User: The target is the DNA circulation N-terminal domain-containing protein from Bacillota, possibly only one domain of it.
Target sequence: MDKLKYKTFVWPHNPTVYKEEYLREPQYYKGDDGEYYFDAMGDEKLTITGTGAFFGDDAFTQFKKLAKLFQETTPGNLEHPVWGIRYCYLTGLEMTQEPKDNYVSYRFTFTGAQTNGVVPR
Starting nanobody, numbered sequentially from its first residue: QVQLVESGGGLVQPGGSLRLSCAASRSISNAIYLGWYRQAPGKERESVASHQIRRPDKYADSVKGRFTISRDNAKNTVYLQMNSLKPEDTAVYYCTTFLLDDEEPSWGQGTQVTVSS

Here is the predicted structure of the unmutated complex.
Amino acid sequence: MDKLKYKTFVWPHNPTVYKEEYLREPQYYKGDDGEYYFDAMGDEKLTITGTGAFFGDDAFTQFKKLAKLFQETTPGNLEHPVWGIRYCYLTGLEMTQEPKDNYVSYRFTFTGAQTNGVVPR
Amino acid sequence: QVQLVESGGGLVQPGGSLRLSCAASRSISNAIYLGWYRQAPGKERESVASHQIRRPDKYADSVKGRFTISRDNAKNTVYLQMNSLKPEDTAVYYCTTFLLDDEEPSWGQGTQVTVSS
Repeated sequence: MDKLKYKTFVWPHNPTVYKEEYLREPQYYKGDDGEYYFDAMGDEKLTITGTGAFFGDDAFTQFKKLAKLFQETTPGNLEHPVWGIRYCYLTGLEMTQEPKDNYVSYRFTFTGAQTNGVVPR
Repeated sequence: QVQLVESGGGLVQPGGSLRLSCAASRSISNAIYLGWYRQAPGKERESVASHQIRRPDKYADSVKGRFTISRDNAKNTVYLQMNSLKPEDTAVYYCTTFLLDDEEPSWGQGTQVTVSS
């Protein structure tokens, strides 16, 4: 499989830009001296963004499939042909240009859903 | 396909205000995209303002702070409030919508806005 997939939607052409960002934020406490000290690393946060376009007779149909998924409040599997599977919410979706005949330019954002019980060893 | 009719255009002095209306033939409450475009003579059509589901409204830099897109779902109407109008805003203004139930976006016929002294 060489195509990006989210739940039931399979990209007809993969996005031209796809970025996964993993971030942990340091946690600090304020000491009696008024200075901030490192306390811990926060939980890992995953944000995935991508851009691309749909072309042809079904361009708007394809975008509408994503728009319907965007209305759902449940997470699902985002399956990337190289990076593997991420359990995510679709948290952002937009057309990045005005609609044109047979063409939709888009941007999406996925936010990682918390998963139970995976402990690397 | 939804039918769209724009109104509210006209001649106005620089610094003036107009409110454009776009009456839709069906409900717009489930719209994926609501937008206003304009086309001046000899120029390409440009996006002016847009509303997309669960997104902040988006504006062209040339109108930001002066124009506001809004809607009244009860009246199936999209509005463009245009304040502090400039001669550069002279154009035909078009409404567009993309409803979830339609297969493709719809455009209106346009309304002329002329800003001159």
Structures and binding effects here are all computational predictions; no experiment was used. The first step is L100A. What does L100 do?

Reply: L100 sits in CDR3 of the binder, where its greasy side chain lies against the target's K68. The mutant ranks lower than the reference, which at this point is the starting design, so L100 stays. The model gives no reliable placement for A100. A likely reason is size: alanine is much shorter than leucine and covers less of the target.

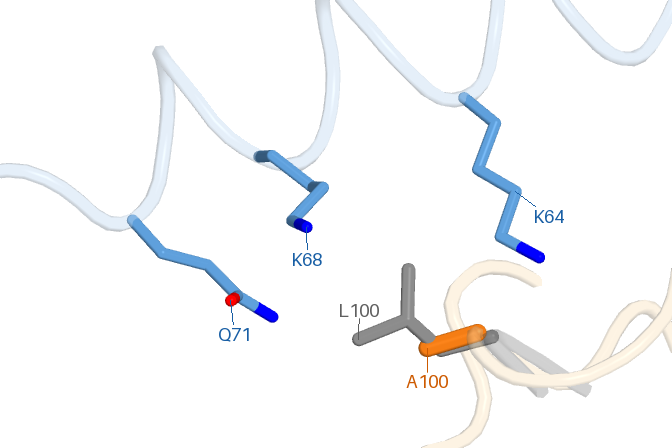
Close-up of L100A near the target's K64, K68 and Q71, with the old side chain in gray, the new one in orange and target residues in blue. Throughout, dashed lines are the polar contacts of just the one model drawn; a bond that most other predictions lack is treated as absent in the text.

User: Next, from the same reference, come Y33D, I53F and E103W together.

Reply: In CDR1, Y33 contacts the target's M95, E98 and P99. I53 in CDR2 only grazes F70, and E103 in CDR3 lightly touches F60 and K64. The triple mutant is far inferior by the score and is set aside. None of the three new residues has a trustworthy position. One plausible problem is D33, which swaps an aromatic ring for a negative charge near the target's E98, but the step can't separate the three mutations.

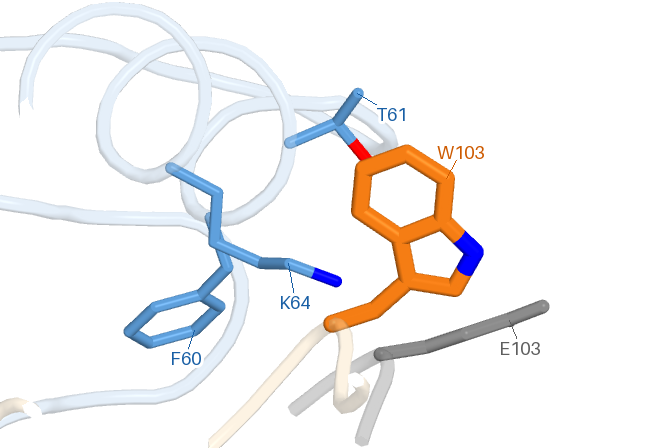
Close-up of E103W, laid onto the reference's pose, near the target's F60, T61 and K64.

User: What about R55Y, F98M and L100N?

Reply: R55, in CDR2, forms a salt bridge with the target's E94. F98, in CDR3, lies on F60 and K64, and L100 covers K68. This combination is predicted to destabilize the complex strongly, so the reference is unchanged. The new side chains can't be placed with confidence. Y55 has no positive charge to pair with E94, and N100 is polar where leucine was greasy; either could contribute, as could M98.

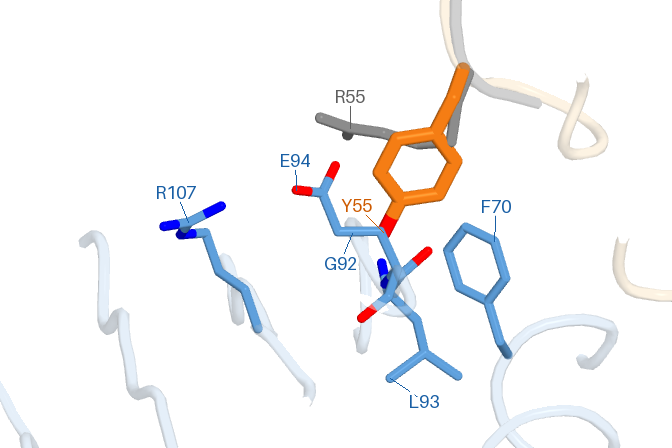
Close-up of R55Y, laid onto the reference's pose, near the target's F70, G92, L93, E94 and R107.

User: And R54A, R55N and F98L, again from the starting design?

Reply: R54 is the CDR2 neighbor of R55 and rests on the target's F70. R55 pairs with E94, and F98 covers F60 and K64. Predicted affinity decreases sharply, and the reference stands. No dependable contacts can be read for the three replacements. The mutations remove two positive charges and one aromatic ring at once, a probable loss overall, though the blame can't be divided among them.

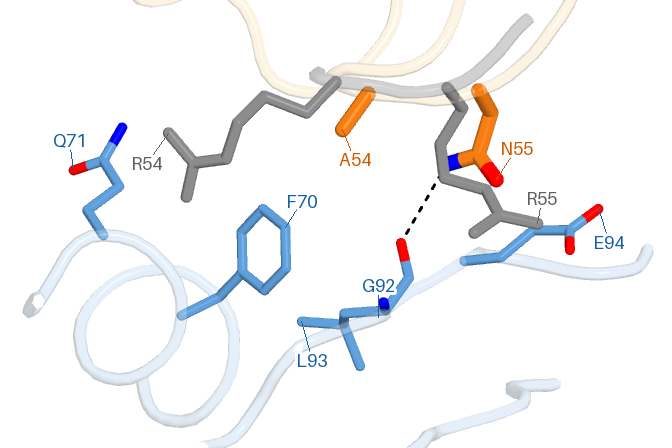
Close-up of R54A and R55N near the target's F70, Q71, G92, L93 and E94.

User: R54Y alone, then. Can a tyrosine replace that arginine?

Reply: R54 uses its long side chain to cover the target's F70, and a tyrosine could in principle stack there too. The mutant ranks lower, and R54 is retained. Y54 does still cover F70, but the binder's I32 loses its contact with the target's F63. The kept contact shows that touching F70 is not enough; the loss of arginine's charge may matter, but the contacts don't settle it.

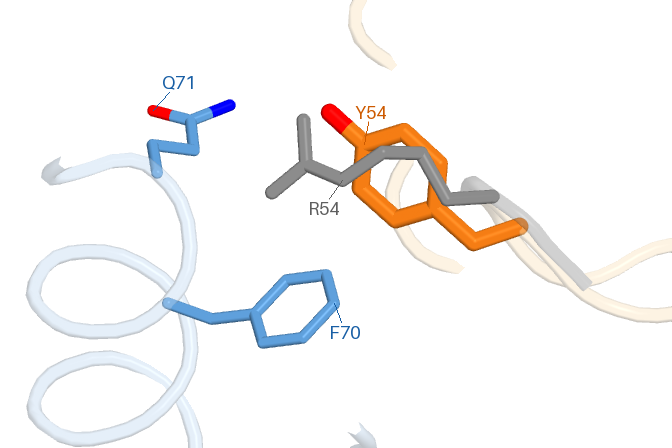
Close-up of R54Y near the target's F70 and Q71.

User: R55K keeps the positive charge. How does it do?

Reply: R55 both lies against the target's E94 and forms a salt bridge with it. Lysine could offer the same charge, yet the change is predicted to diminish binding, and R55 remains in the reference. K55 has no clear position in the model. Charge alone therefore doesn't seem to be enough in this background. Arginine's larger, flatter charged group may suit E94 better, but that is only an inference.

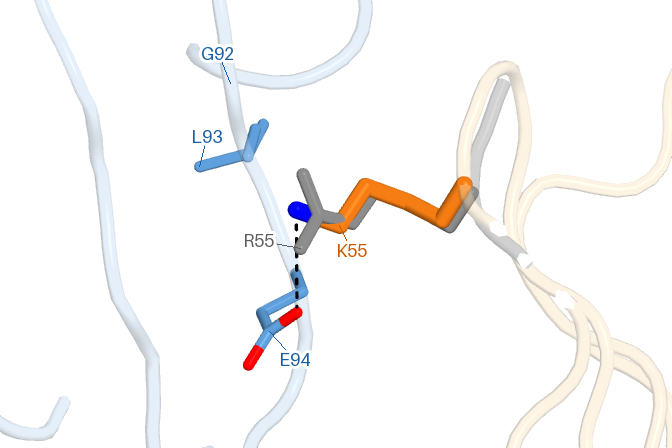
Close-up of R55K near the target's G92, L93 and E94.

User: The next step is L99P, in CDR3.

Reply: L99 has no lasting contact with the target, so this mutation tests the loop more than the interface. It ranks higher than the starting design and becomes the new reference. P99 doesn't touch the target steadily either. The changes appear elsewhere: the binder's S47 gains an H-bond to the backbone of the target's E98, and R45 now lies on K100, despite their like charges, while W107 loses its contact with the target's P99. Proline is more rigid than leucine and may favor a useful loop shape, although the contacts don't prove it.

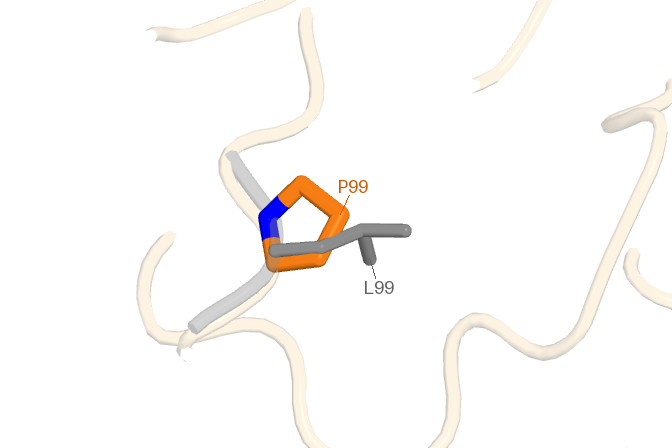
Close-up of L99P in the binder's CDR3, with no target residue close enough to be drawn.

User: With P99 in place, what happens with K58I?

Reply: K58, at the end of CDR2, makes an H-bond to the backbone of the target's T96, though it also sits near the like-charged R107. Removing the lysine might ease that repulsion, but it also gives up the H-bond. The mutant is predicted to destabilize the complex markedly, so K58 is kept. The model has no settled position for I58. Isoleucine can neither form that H-bond nor carry a charge, which probably outweighs any relief near R107.

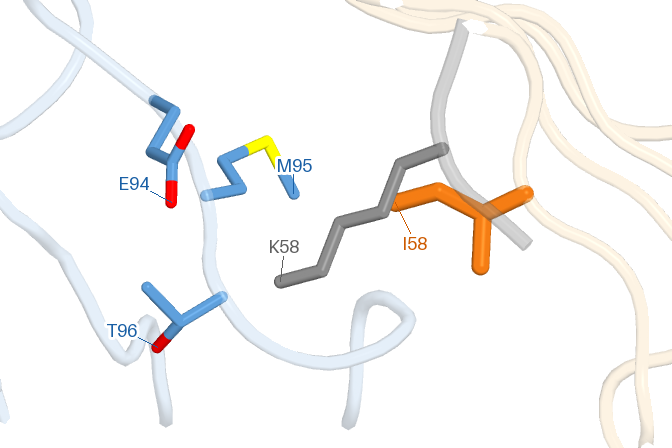
Close-up of K58I near the target's E94, M95 and T96.

User: Now I53L, R54K and E104S, made together.

Reply: In the current reference, I53 covers the target's F70 and Q71. R54 lies on F70 and also makes an H-bond to its backbone, and E104 in CDR3 rests on F60. The trio is far inferior by the score, and the reference carries on unchanged. L53 only skims F70 and Q71. K54 still covers F70 but without the H-bond, and S104 stays on F60. The binder's R45 and S47 also lose their contacts with K100 and E98. The lost H-bonds are a reasonable suspect, but no single mutation can be blamed.

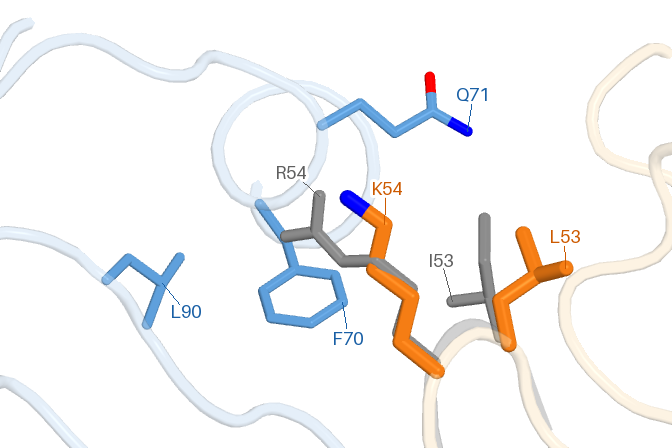
Close-up of I53L and R54K near the target's F70, Q71 and L90.

User: What of Y33F, Q52N and P105V?

Reply: Y33 covers the target's M95, E98 and P99. Q52, in CDR2, lies on E94 and M95 and makes an H-bond to the backbone of M95. P105, in CDR3, touches F60 and P99. Predicted affinity drops steeply, and all three original residues stay. The replacements have no confident placement. F33 keeps the ring but loses tyrosine's hydroxyl, and N52 is shorter than glutamine, so it may not reach M95. Which change matters most is unknown.

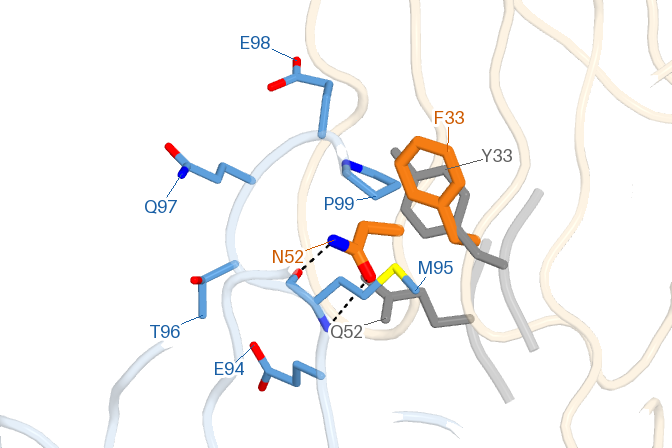
Close-up of Y33F and Q52N near the target's E94, M95, T96, Q97, E98 and P99.

User: R54E reverses the charge at a position tried before.

Reply: R54 still covers the target's F70 and makes an H-bond to its backbone. With glutamate there, the design ranks far lower, and R54 is kept. E54 stays against F70 but has no H-bond to it, and the binder's R45 is no longer close to the target's K100. As with tyrosine, contact with F70 survives while the ranking falls. The missing H-bond and the reversed charge are the likely reasons.

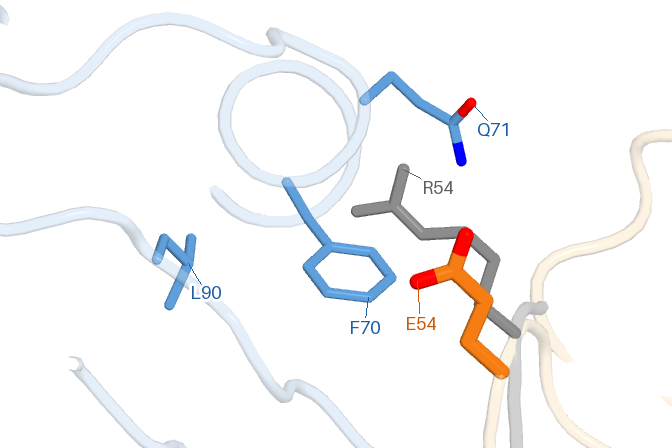
Close-up of R54E near the target's F70, Q71 and L90.

User: Then D101G, in CDR3. Does D101 do much?

Reply: Its contact is slight: D101 just brushes the target's K64. Even so, the mutation is predicted to weaken binding greatly, and D101 remains. G101 has no reliable position. Such a light contact doesn't explain so large a drop. Glycine removes a negative charge near K64 and also makes the loop more flexible, so either effect could be at work.

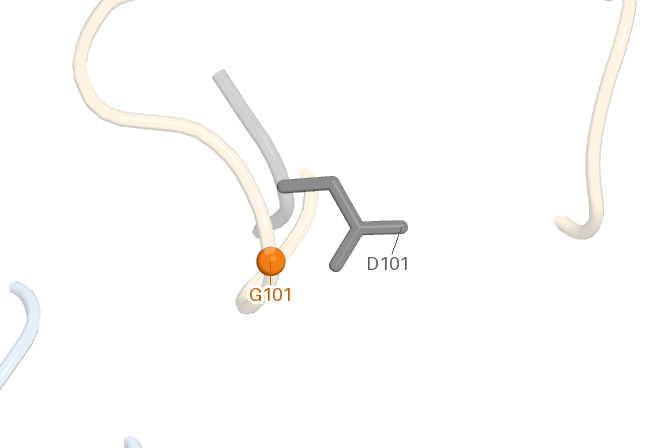
Close-up of D101G in the binder's CDR3, with no target residue close enough to be drawn.

User: Next are I32F, I53V and E103Q.

Reply: I32, in CDR1, sits on the target's F63 and A67. I53 covers F70 and Q71, and E103 lightly touches F60, T61 and K64. Together the mutations are predicted to boost binding, and all three enter the new reference. F32 now reaches F63, A67, F70, L93, E94 and M95. V53 makes only a light contact with F70, Q103 still grazes F60 and K64, and L100 shifts from K68 to A67. The larger aromatic ring at 32 is the likeliest contributor, since it gains the most contact, but it wasn't tested alone.

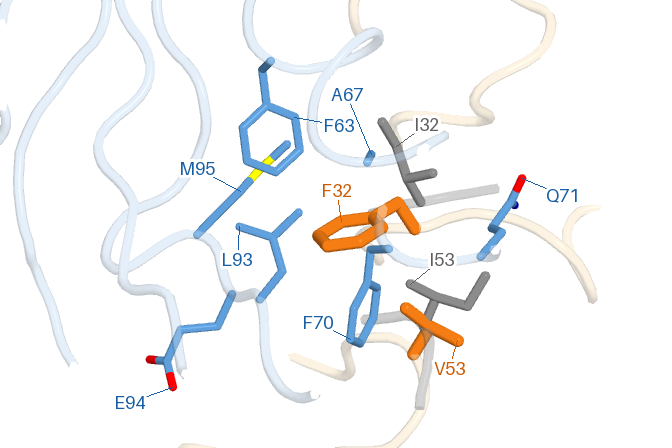
Close-up of I32F and I53V near the target's F63, A67, F70, Q71, L93, E94 and M95.

User: On that background, how do Y33E, F98Y and E104V fare?

Reply: Y33 still covers the target's M95, E98 and P99. F98 lies on F60, K64 and M95, and E104 rests on F60. The triple mutant ranks far lower, leaving the reference as it was. The model can't place any of the new side chains with confidence. E33 would bring a negative charge close to the target's E98, a probable source of repulsion, while Y98 adds a polar group to a greasy contact. Their separate effects are unresolved.

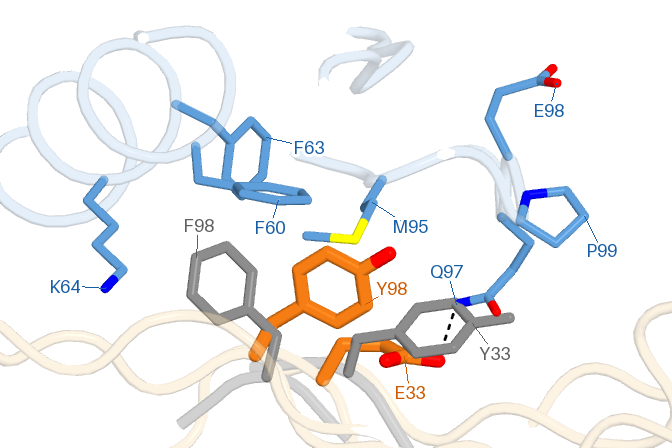
Close-up of Y33E and F98Y near the target's F60, F63, K64, M95, Q97, E98 and P99.

User: R55G, Q103E and E104P come next. Doesn't R55G give up the salt bridge?

Reply: It does: R55 is the residue paired with the target's E94. Q103 only grazes F60 and K64, and E104 lies on F60. Yet the combination is superior by the score, and all three mutations are carried forward. G55 has no steady contact, but the binder's K58 now lies on E94, giving up its H-bond to the backbone of T96. E103 makes a backbone H-bond to K64, replacing the one from D102, P104 lightly touches K64, and Y33 adds Q97. K58 may compensate for the lost arginine, though the three mutations can't be credited separately.

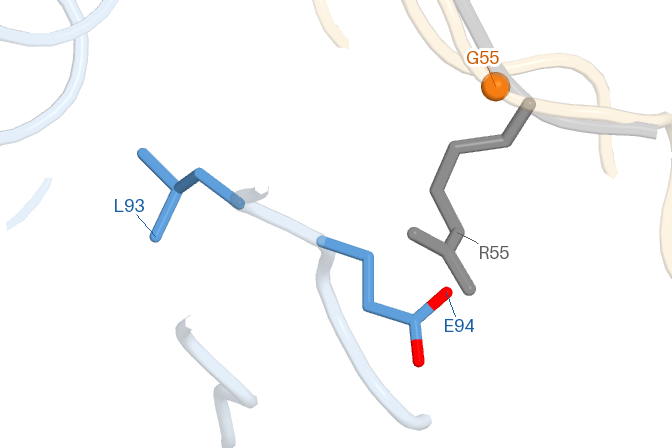
Close-up of R55G near the target's L93 and E94.

User: And F32S, Y33N and L100T from this new reference?

Reply: F32 spans the target's F63, A67, F70, L93, E94 and M95. Y33 covers M95, Q97, E98 and P99 and makes an H-bond to the backbone of E98. L100 lightly touches K64, A67, K68 and Q71. The change is predicted to diminish binding severely and is rejected. No replacement has a dependable position. All three are smaller and more polar, so the loss of greasy and aromatic cover is the likely cause, shared in unknown proportions.

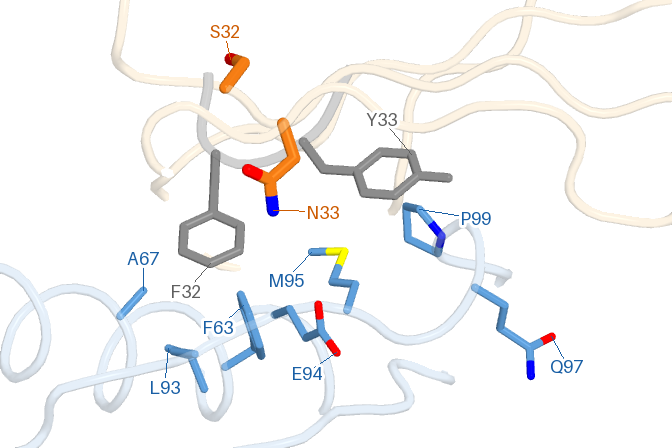
Close-up of F32S and Y33N, laid onto the reference's pose, near the target's F63, A67, L93, E94, M95, Q97 and P99.

User: Which design ends up best, and what does this target want from a binder?

Reply: The best is the design from the R55G, Q103E and E104P step, predicted to be far better than the start. It differs from the start by I32F, I53V, R55G, L99P and E104P; position 103 is back to glutamate.
Final sequence: QVQLVESGGGLVQPGGSLRLSCAASRSISNAFYLGWYRQAPGKERESVASHQVRGPDKYADSVKGRFTISRDNAKNTVYLQMNSLKPEDTAVYYCTTFPLDDEPPSWGQGTQVTVSS

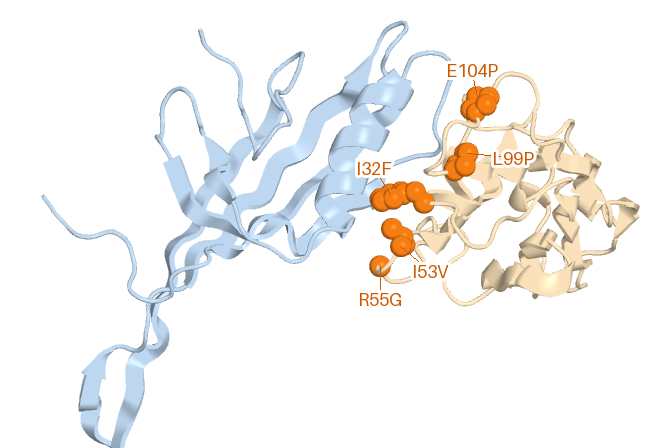
The whole final complex, with the target in pale blue, the binder in pale orange and the side chains that differ from the start as orange spheres.

The predictions favor a broad aromatic and greasy surface at the center. F32 and F98 cover the target's F60, F63, A67, F70 and M95, while Y33 handles M95 and the Q97 to P99 loop. Every polar or charged replacement at 32 or 33 falls in a losing combination, as does each change at F98. L100 is worth keeping too, since alanine alone ranks lower.

Around that center, specific polar side chains seem to matter. R54 should stay arginine: tyrosine and glutamate each lose alone while still touching F70. Q52 makes an H-bond to the backbone of M95, and K58 forms a salt bridge with E94 in the final model. R45 and S47 engage E98. Position 55 depends on context: lysine loses in the starting design, yet glycine is accepted later alongside other mutations.

In CDR3, P99 helps without touching the target, and D101 is best left alone. Position 103 tolerates glutamate or glutamine, while proline at 104 appears only in a winning combination. The predictions advise against negative charge at 33 or 54, small polar residues in the greasy center, and judging a mutation by its direct contacts alone.